# Fitting a nanobody to a SnoaL-like protein

How does a binder cover greasy side chains and exposed backbone while also satisfying the charged groups around them? That is the problem posed by this site on a SnoaL-like domain-containing protein from Actinomycetota. All structures and binding effects here are computed, and would need experiments to confirm them.

Target sequence: MASQNIEAIRACYAGFRDRDVEGILSGMHPDVEWVHPDGMAKYGLGGTKLGHAGIKEFLAHVPTVLGGMKLSPQEFIEQGDRVIVLGTREVTSRTGTTATLNFVHSWTMRDGRATRMEDIFDTVAFHELIES

Starting nanobody (VHH) sequence: QVQLVETGGGLVQPGGSLRLSCAASGFIFSNYVIGWARQVPGKGLEWVSYIYDPDTIYYQDSVKGRFTISRDNAKSTVYLQMNSLKPEDTAVYYCATVDPLLDPDGNNESWGQGTQVTVSS

The predicted pose of the binder on its target:
């Protein structure tokens, strides 16, 4: 049986798969921090976005940079209120080039909802894909 | 079937105003980013403005303060109020939708037929 935190995080990934933005947001605390590496700032996708509005801003901007993404979370490592998810994503540039890239999502949970998600990855590989 | 129908284009003098409308059907309107791109002669297609919700709006720098985007989800319609028009705003304006969650296997964008805006003395 999965823990409450792992079940909530799996539901968030299912929301990405099922194209259910409201389902994704329901797993997030209203003050959630949505964090991406500063190396993505060139594309308007770096740094910290705050709350549900911040997540929506991020999601609305992604299609101006990328042509596709499919997340494949593979390992869930839980300790206390933290869950580390390792996986791969199939990422497609706006010109149609596809690469499989690794990701790490660092989740912080409270009362079954996320207070922080930090996306950790090789930004050089991501830049090379975007520019391809 | 997704349909996007633009209206409101035309000929206007510099400094004038136009209001573009885009009526949408065939999808769940509130789930999509929707907005306006334009094809300026001799340039590629460029985003002018898009809106997800009232708190999530983008404007290209060249139109900030002059153009205002809004959406009416009950009418499945997006509007672009264009004030203080300049000759460089002359373009074909396209209404477009984009799925913010991106599907690697699907078309994430749908486009209208376009409406001509001409700013000329």
């Amino acid at each position: 049986m999965a823990s409450q935190n792992i079940e909530a995080i799996r539901a968030c990934y299912a929301g990405f798969r099922d194209r259910d933005v409201e389902g994704i947001l329901s797993g997030m605390h209203p003050d959630v921090e949505w964090v991406h590496p500063d190396g993505m700032a060139k594309y308007g996708l770096g740094g910290t976005k705050l709350g549900h509005a911040g997540i929506k801003e991020f999601l609305a901007h992604v299609p101006t940079v990328l042509g596709g993404m499919k997340l494949s979370p593979q390992e869930f490592i839980e300790q206390g209120d933290r869950v580390i998810v390792l996986g791969t994503r199939e990422v497609t540039s706006r010109t149609g080039t596809t690469a499989t890239l690794n990701f790490v999502h660092s989740w912080t949970m409270r009362d079954g909802r996320a207070t922080r998600m930090e996306d950790i990855f090789d930004t050089v590989a991501f830049h090379e894909l975007i520019e391809s | 079937q997704v349909q996007l129908v633009e209206t409101g284009g035309g000929l206007v003098q510099p400094g004038g105003s136009l209001r573009l409308s885009c009526a949408a059907s065939g999808f769940i309107f509130s789930n999509y980013v929707i907005g306006w791109a334009r094809q300026v002669p001799g340039k590629g297609l460029e985003w002018v403005s898009y809106i997800y919700d009232p708190d999530t709006i983008y404007y290209q720098d060249s139109v900030k303060g002059r153009f205002t985007i809004s959406r009416d989800n009950a009418k499945s319609t997006v509007y672009l109020q264009m004030n203080s028009l300049k000759p460089e705003d002359t373009a074909v304006y396209y209404c477009a939708t984009v799925d913010p969650l991106l599907d690697p296997d699907g078309n994430n964008e749908s486009w209208g037929q376009g409406t001509q805006v001409t700013v000329s003395s």

Numbering is sequential along each chain, rather than by an antibody scheme. Every mutation is in the binder, and each design is compared with the baseline, the best design so far.

## CDR3 and the CDR2 tyrosines

Weaker or stronger: the binder with glutamine in place of Leu102?

Result: Neither, by prediction, so leucine stays. In CDR3, it lies against target Val62, Pro63, Leu66 and Gly68. Glutamine cannot be placed reliably, leaving this tolerance unexplained.

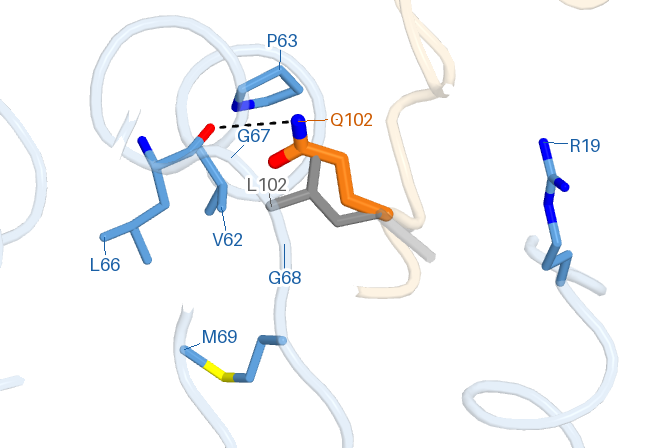
Glutamine (new, orange) in place of Leu102 (old, gray), with target Val62, Pro63 and Leu66 (blue). Here and below, any dashes link polar atoms that lie close in one sampled model; the text follows the consensus of the predictions, so the two can differ.

What is the expected outcome of histidine in place of Tyr50 and asparagine in place of Leu102?

Result: Probably diminished binding. Tyr50 in CDR2 touches target Ala60 and Thr64 and hydrogen-bonds to target His61. The new contacts are uncertain, and neither mutation can be blamed alone.

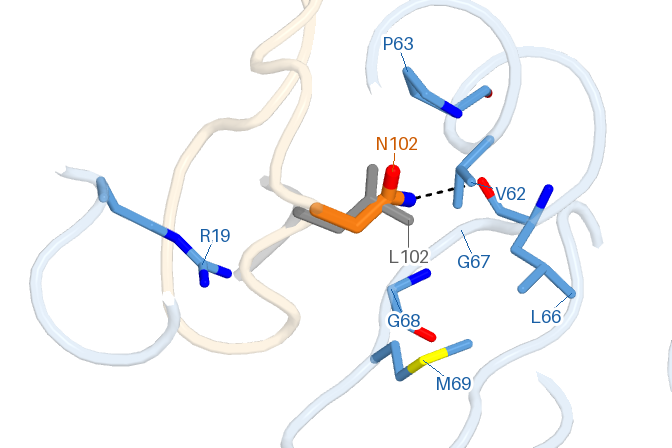
Asparagine in place of Leu102, with target Val62, Pro63 and Leu66.

Would the design with valine in place of Tyr52 bind the target better or worse than the baseline?

Result: Worse, as modelled. The tyrosine rests on target Lys56 and Ala60. Valine may be too short to reach them, though its position is unresolved.

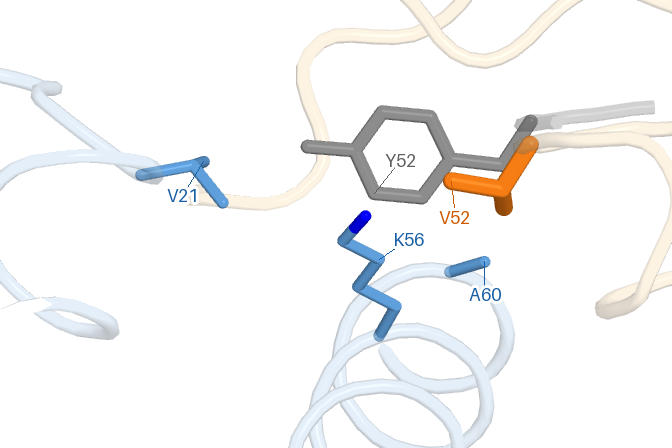
Valine in place of Tyr52, with target Val21, Lys56 and Ala60.

With threonine in place of Pro100, does the binder become less sticky?

Result: No, it is predicted to be far stickier, and becomes the baseline. Proline touches target Leu59, while threonine also reaches target Ala60. Binder Tyr52 gains target Val21, binder Thr56 loses target Glu57, and binder Leu102 switches its backbone hydrogen bond from target Arg19 to target Met69. Removing proline's constraint may let CDR3 settle more favorably.

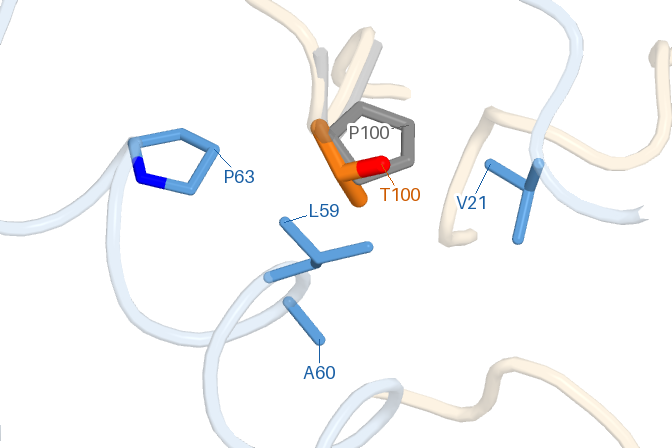
Threonine in place of Pro100, with target Leu59 and Ala60.

## The ends of CDR3 and neighboring CDR2

Weaker or stronger: the binder with tryptophan in place of Val98?

Result: Much weaker, by prediction. Valine touches target Pro63, and no dependable pose emerges with tryptophan. The large ring may be hard to accommodate in this version of the loop.

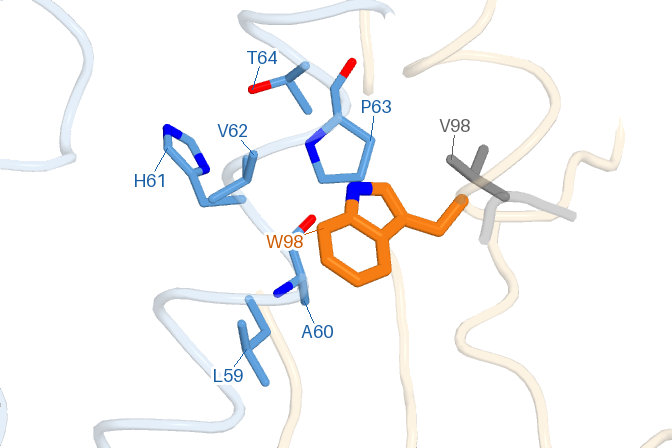
Tryptophan in place of Val98, overlaid on the earlier pose, with target Pro63 and Thr64.

What is the expected outcome of lysine in place of Glu109?

Result: Probably greatly diminished binding. Glutamate forms a salt bridge with target Arg94. Lysine's placement is uncertain, but the charge reversal plausibly turns attraction into repulsion.

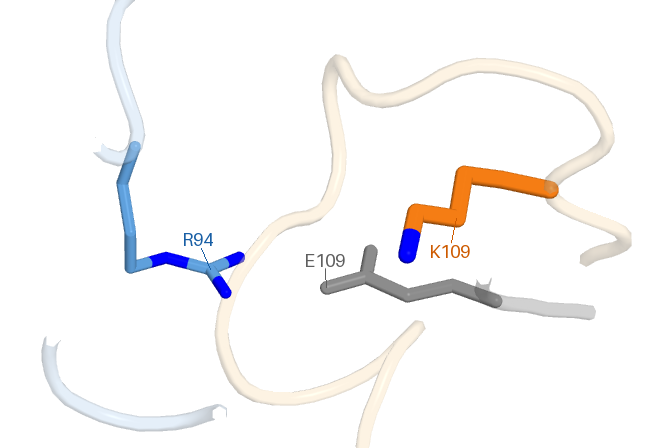
Lysine in place of Glu109, overlaid on the earlier pose, with target Arg94.

Would the design with leucine in place of Tyr52 hold the target more or less tightly than the baseline?

Result: Far less tightly, as computed. The baseline's ring meets target Val21, Lys56 and Ala60. Leucine yields no trustworthy structure but, like valine, suggests that greasiness alone is insufficient here.

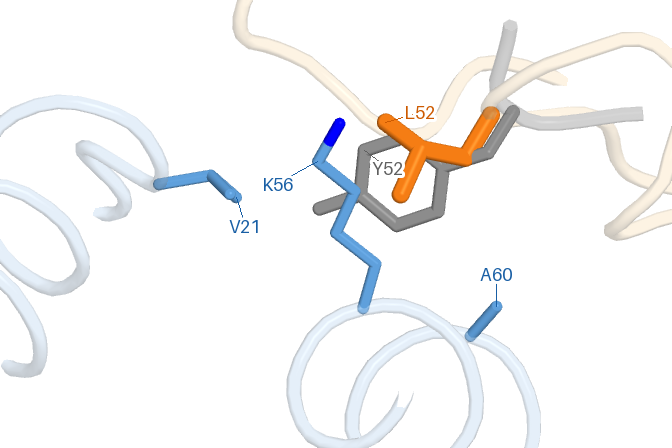
Leucine in place of Tyr52, with target Val21, Lys56 and Ala60.

With both tryptophan in place of Val98 and lysine in place of Glu109, does the binder become less sticky?

Result: Yes, far less sticky in the model. The original residues engage target Pro63 and Arg94, and the new contacts are unknown. Each mutation alone is predicted to harm this baseline, and pairing them brings no rescue.

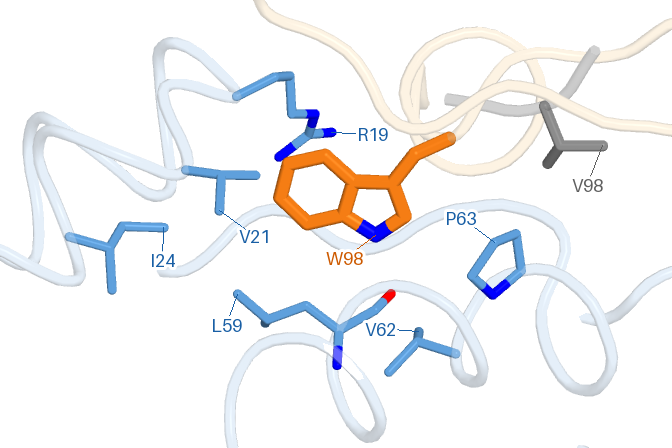
Tryptophan in place of Val98, with target Arg19, Leu59 and Pro63.

## CDR1 and CDR2

Weaker or stronger: the binder with serine in place of Phe29?

Result: Weaker, by prediction. Neither residue at this CDR1 position keeps steady contact with the target, so the contacts do not explain the loss.

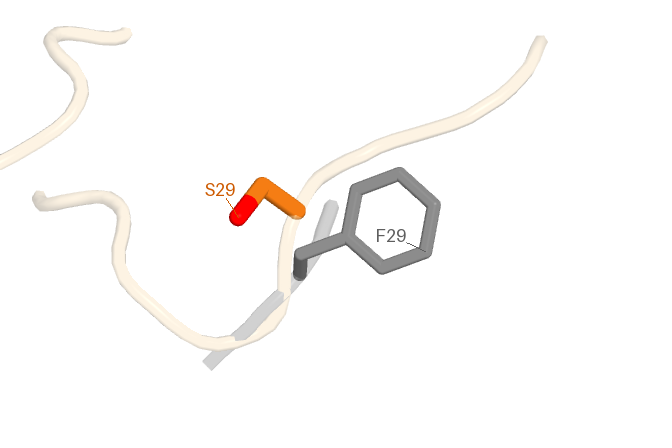
Serine in place of Phe29, with no target residue close enough to draw.

What is the expected outcome of histidine in place of Tyr50 and phenylalanine in place of Tyr52?

Result: Probably much diminished binding. Tyr50 hydrogen-bonds to target His61 and the backbone of target Ala60, while Tyr52 packs nearby. Both hydroxyls disappear, but the geometry is unsettled and the two effects cannot be separated.

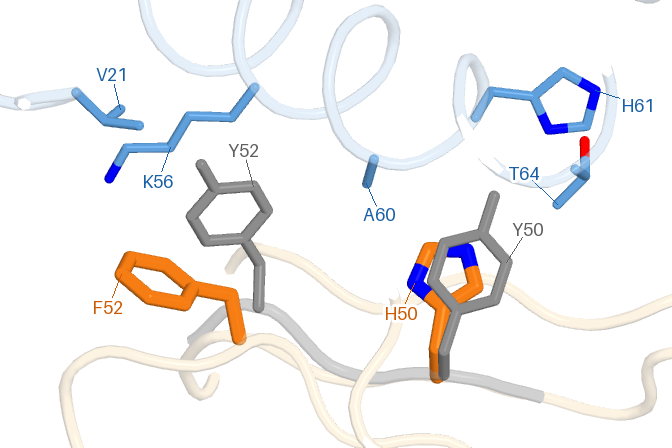
Histidine in place of Tyr50 and phenylalanine in place of Tyr52, overlaid on the earlier pose, with target Lys56, Ala60 and His61.

Would the design with tyrosine in place of Asn31 fare better or worse than the baseline?

Result: Far worse, as modelled. This CDR1 asparagine sits against target Arg19. A bulky ring may crowd that spot, although no reliable pose confirms it.

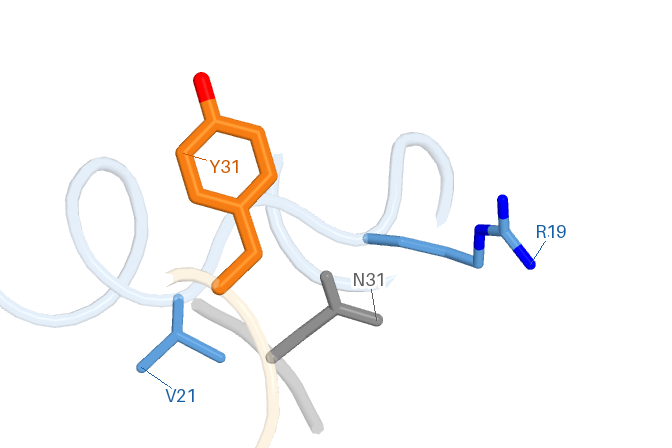
Tyrosine in place of Asn31, overlaid on the earlier pose, with target Arg19 and Val21.

## The hydrophobic center and its rim

With glutamate in place of Leu101, does the binder become less sticky?

Result: Yes, it is predicted to be far less sticky. This CDR3 leucine nestles among target Phe16, Arg19, Val21, Ile24 and Leu59. Glutamate's contacts are undetermined, but burying a charge in this mostly oily pocket is likely costly.

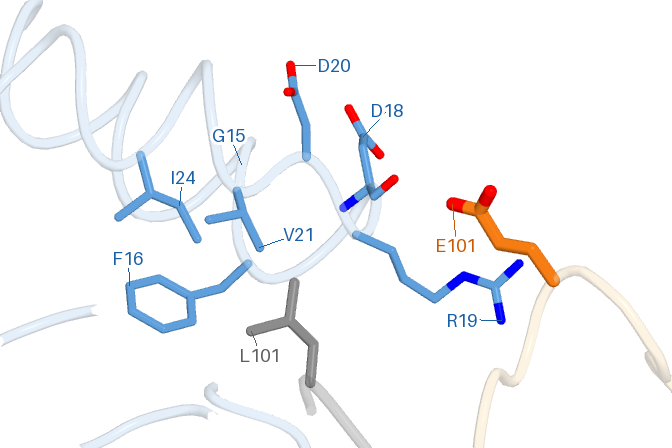
Glutamate in place of Leu101, overlaid on the earlier pose, with target Phe16, Val21 and Ile24.

Weaker or stronger: the binder with serine in place of Thr56?

Result: Much weaker, as computed. This CDR2 threonine leans on target Lys56. Serine lacks only a methyl group, and without a dependable structure the size of the loss is unexplained.

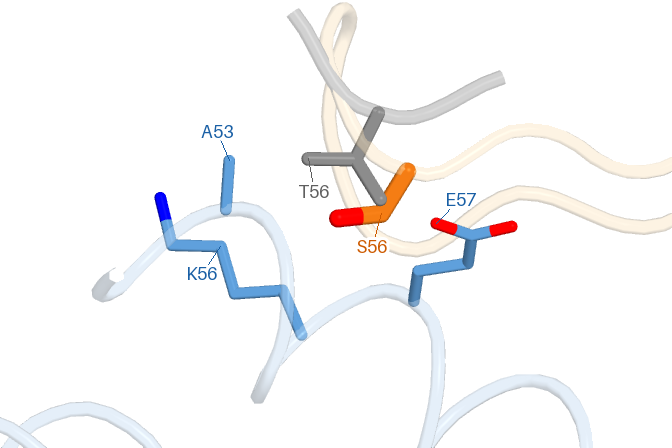
Serine in place of Thr56, with target Ala53, Lys56 and Glu57.

What is the expected outcome of tyrosine in place of Leu102?

Result: Probably sharply diminished binding. Tyrosine still touches target Gly67 and Gly68 and hydrogen-bonds to the former's backbone. However, it loses target Val62, Pro63, Leu66 and Met69, including the backbone bond to the last. The ring apparently fits leucine's niche poorly.

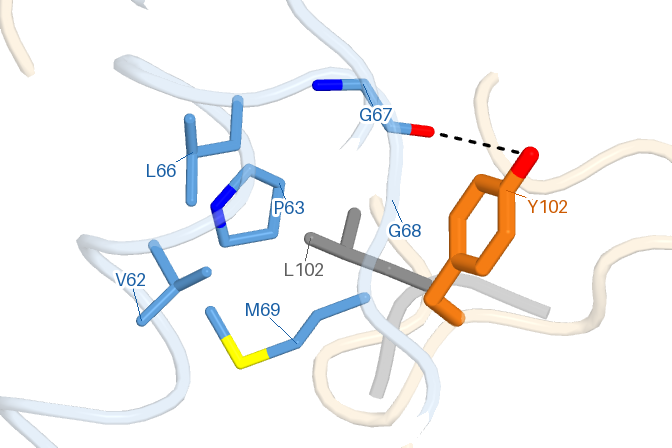
Tyrosine in place of Leu102, with target Val62, Gly67 and Met69.

## CDR1 and positions along CDR3

Would the design with serine in place of Phe29 and methionine in place of Thr100 bind the target better or worse than the baseline?

Result: Better, by prediction, and both mutations enter the baseline. Methionine keeps target Leu59 and Ala60 and adds target Val21, while serine makes no lasting contact. Binder Asn31 gains a hydrogen bond to the backbone of target Arg19, binder Tyr52 loses target Val21 and Ala60, and binder Leu102 loses its backbone bond to target Met69. Since serine alone is predicted to be harmful, the gain likely comes from methionine's longer nonpolar reach.

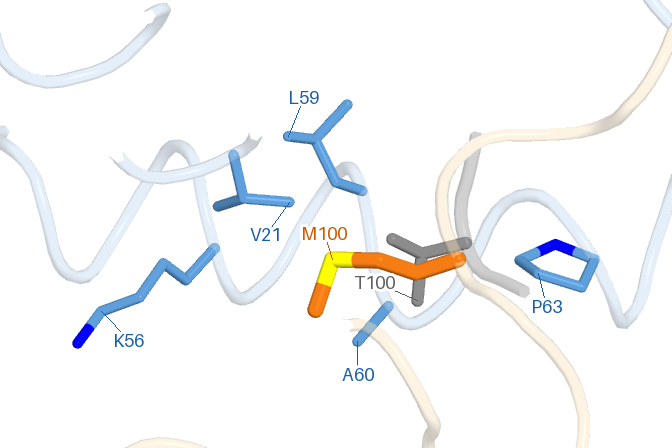
Methionine in place of Thr100, with target Val21, Leu59 and Ala60.

With proline in place of Met100, does the binder become less sticky?

Result: Yes, less sticky in the model. Proline retains only target Leu59. The backbone bond between binder Leu102 and target Met69 returns, but apparently cannot offset the lost packing.

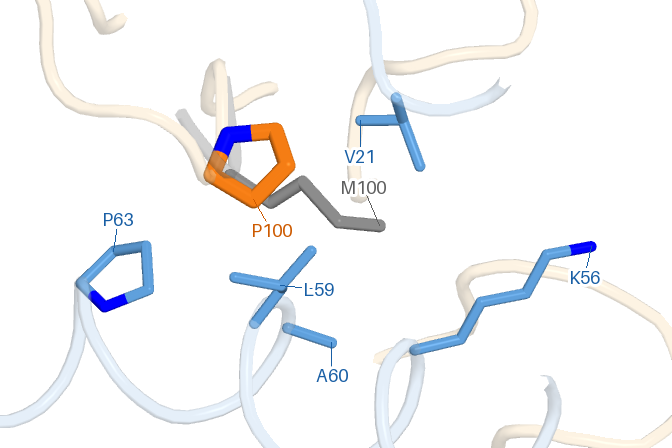
Proline in place of Met100, with target Val21, Leu59 and Ala60.

Weaker or stronger: this baseline with tryptophan in place of Val98?

Result: Stronger, by prediction, making this the new baseline. Tryptophan keeps target Pro63, adds target Thr64 and hydrogen-bonds to the backbone of target Ala60, while binder Tyr50 loses a bond to the backbone of target His61. The same mutation is modelled as very harmful alongside binder Phe29 and Thr100. The binder's nearby Met100 may help seat the ring, though a role for its Ser29 is not excluded.

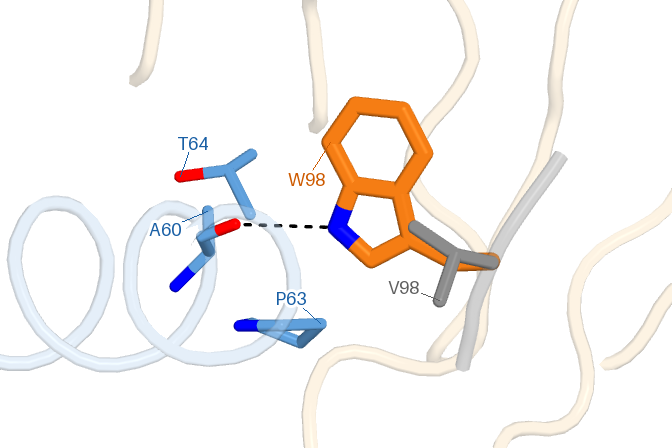
Tryptophan in place of Val98, with target Ala60, Pro63 and Thr64.

What is the expected outcome of glutamine in place of Asp103?

Result: Probably unchanged binding, so aspartate stays. Its salt bridge with target Arg19 gives way to packing on that residue and hydrogen bonds to the backbones of target Phe16 and Met69. Neighboring binder residues also gain contacts, and the trade seems to balance.

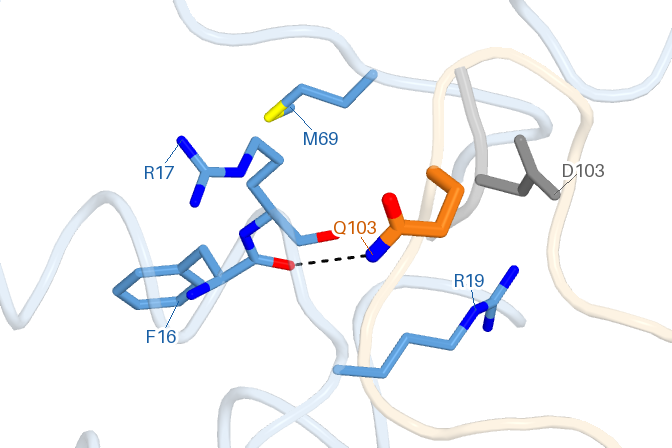
Glutamine in place of Asp103, with target Phe16, Arg19 and Met69.

## The whole interface

The best design carries serine in place of Phe29, tryptophan in place of Val98 and methionine in place of Pro100. Its interface is modelled with confidence, and its predicted binding is far better than the starting nanobody's.

Final sequence: QVQLVETGGGLVQPGGSLRLSCAASGFISSNYVIGWARQVPGKGLEWVSYIYDPDTIYYQDSVKGRFTISRDNAKSTVYLQMNSLKPEDTAVYYCATWDMLLDPDGNNESWGQGTQVTVSS

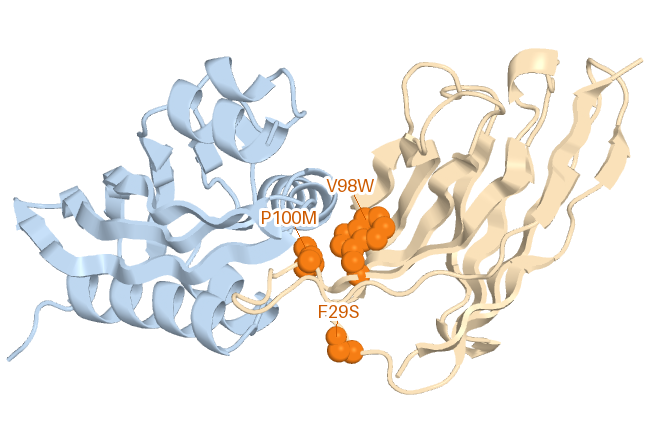
The final complex, with the target pale blue, the binder pale orange and side chains that differ from the start as orange spheres.

The predictions favor a nonpolar CDR3 center. Binder Leu101 fills the pocket around target Phe16 and Ile24, and binder Met100 spans target Val21, Leu59 and Ala60. Binder Leu102 covers target Val62 and Leu66, although glutamine is tolerated there in the starting design. Binder Trp98 suits target Pro63 and Thr64, but its benefit appears only in the design carrying Ser29 and Met100.

Around that center, the favored binder pairs acids with the target's bases: its Asp53 with target Lys56, its Asp99 with target Arg19, and its Glu109 with target Arg94. It keeps Tyr50, Tyr52, Asn31 and Thr56, and accepts aspartate or glutamine at position 103.

The predictions argue against giving the binder an acid at 101, a positive charge at 109, tyrosine at 31 or 102, valine or leucine at 52, serine at 56 or proline at 100. They also favor retesting a rejected mutation once its neighbors change.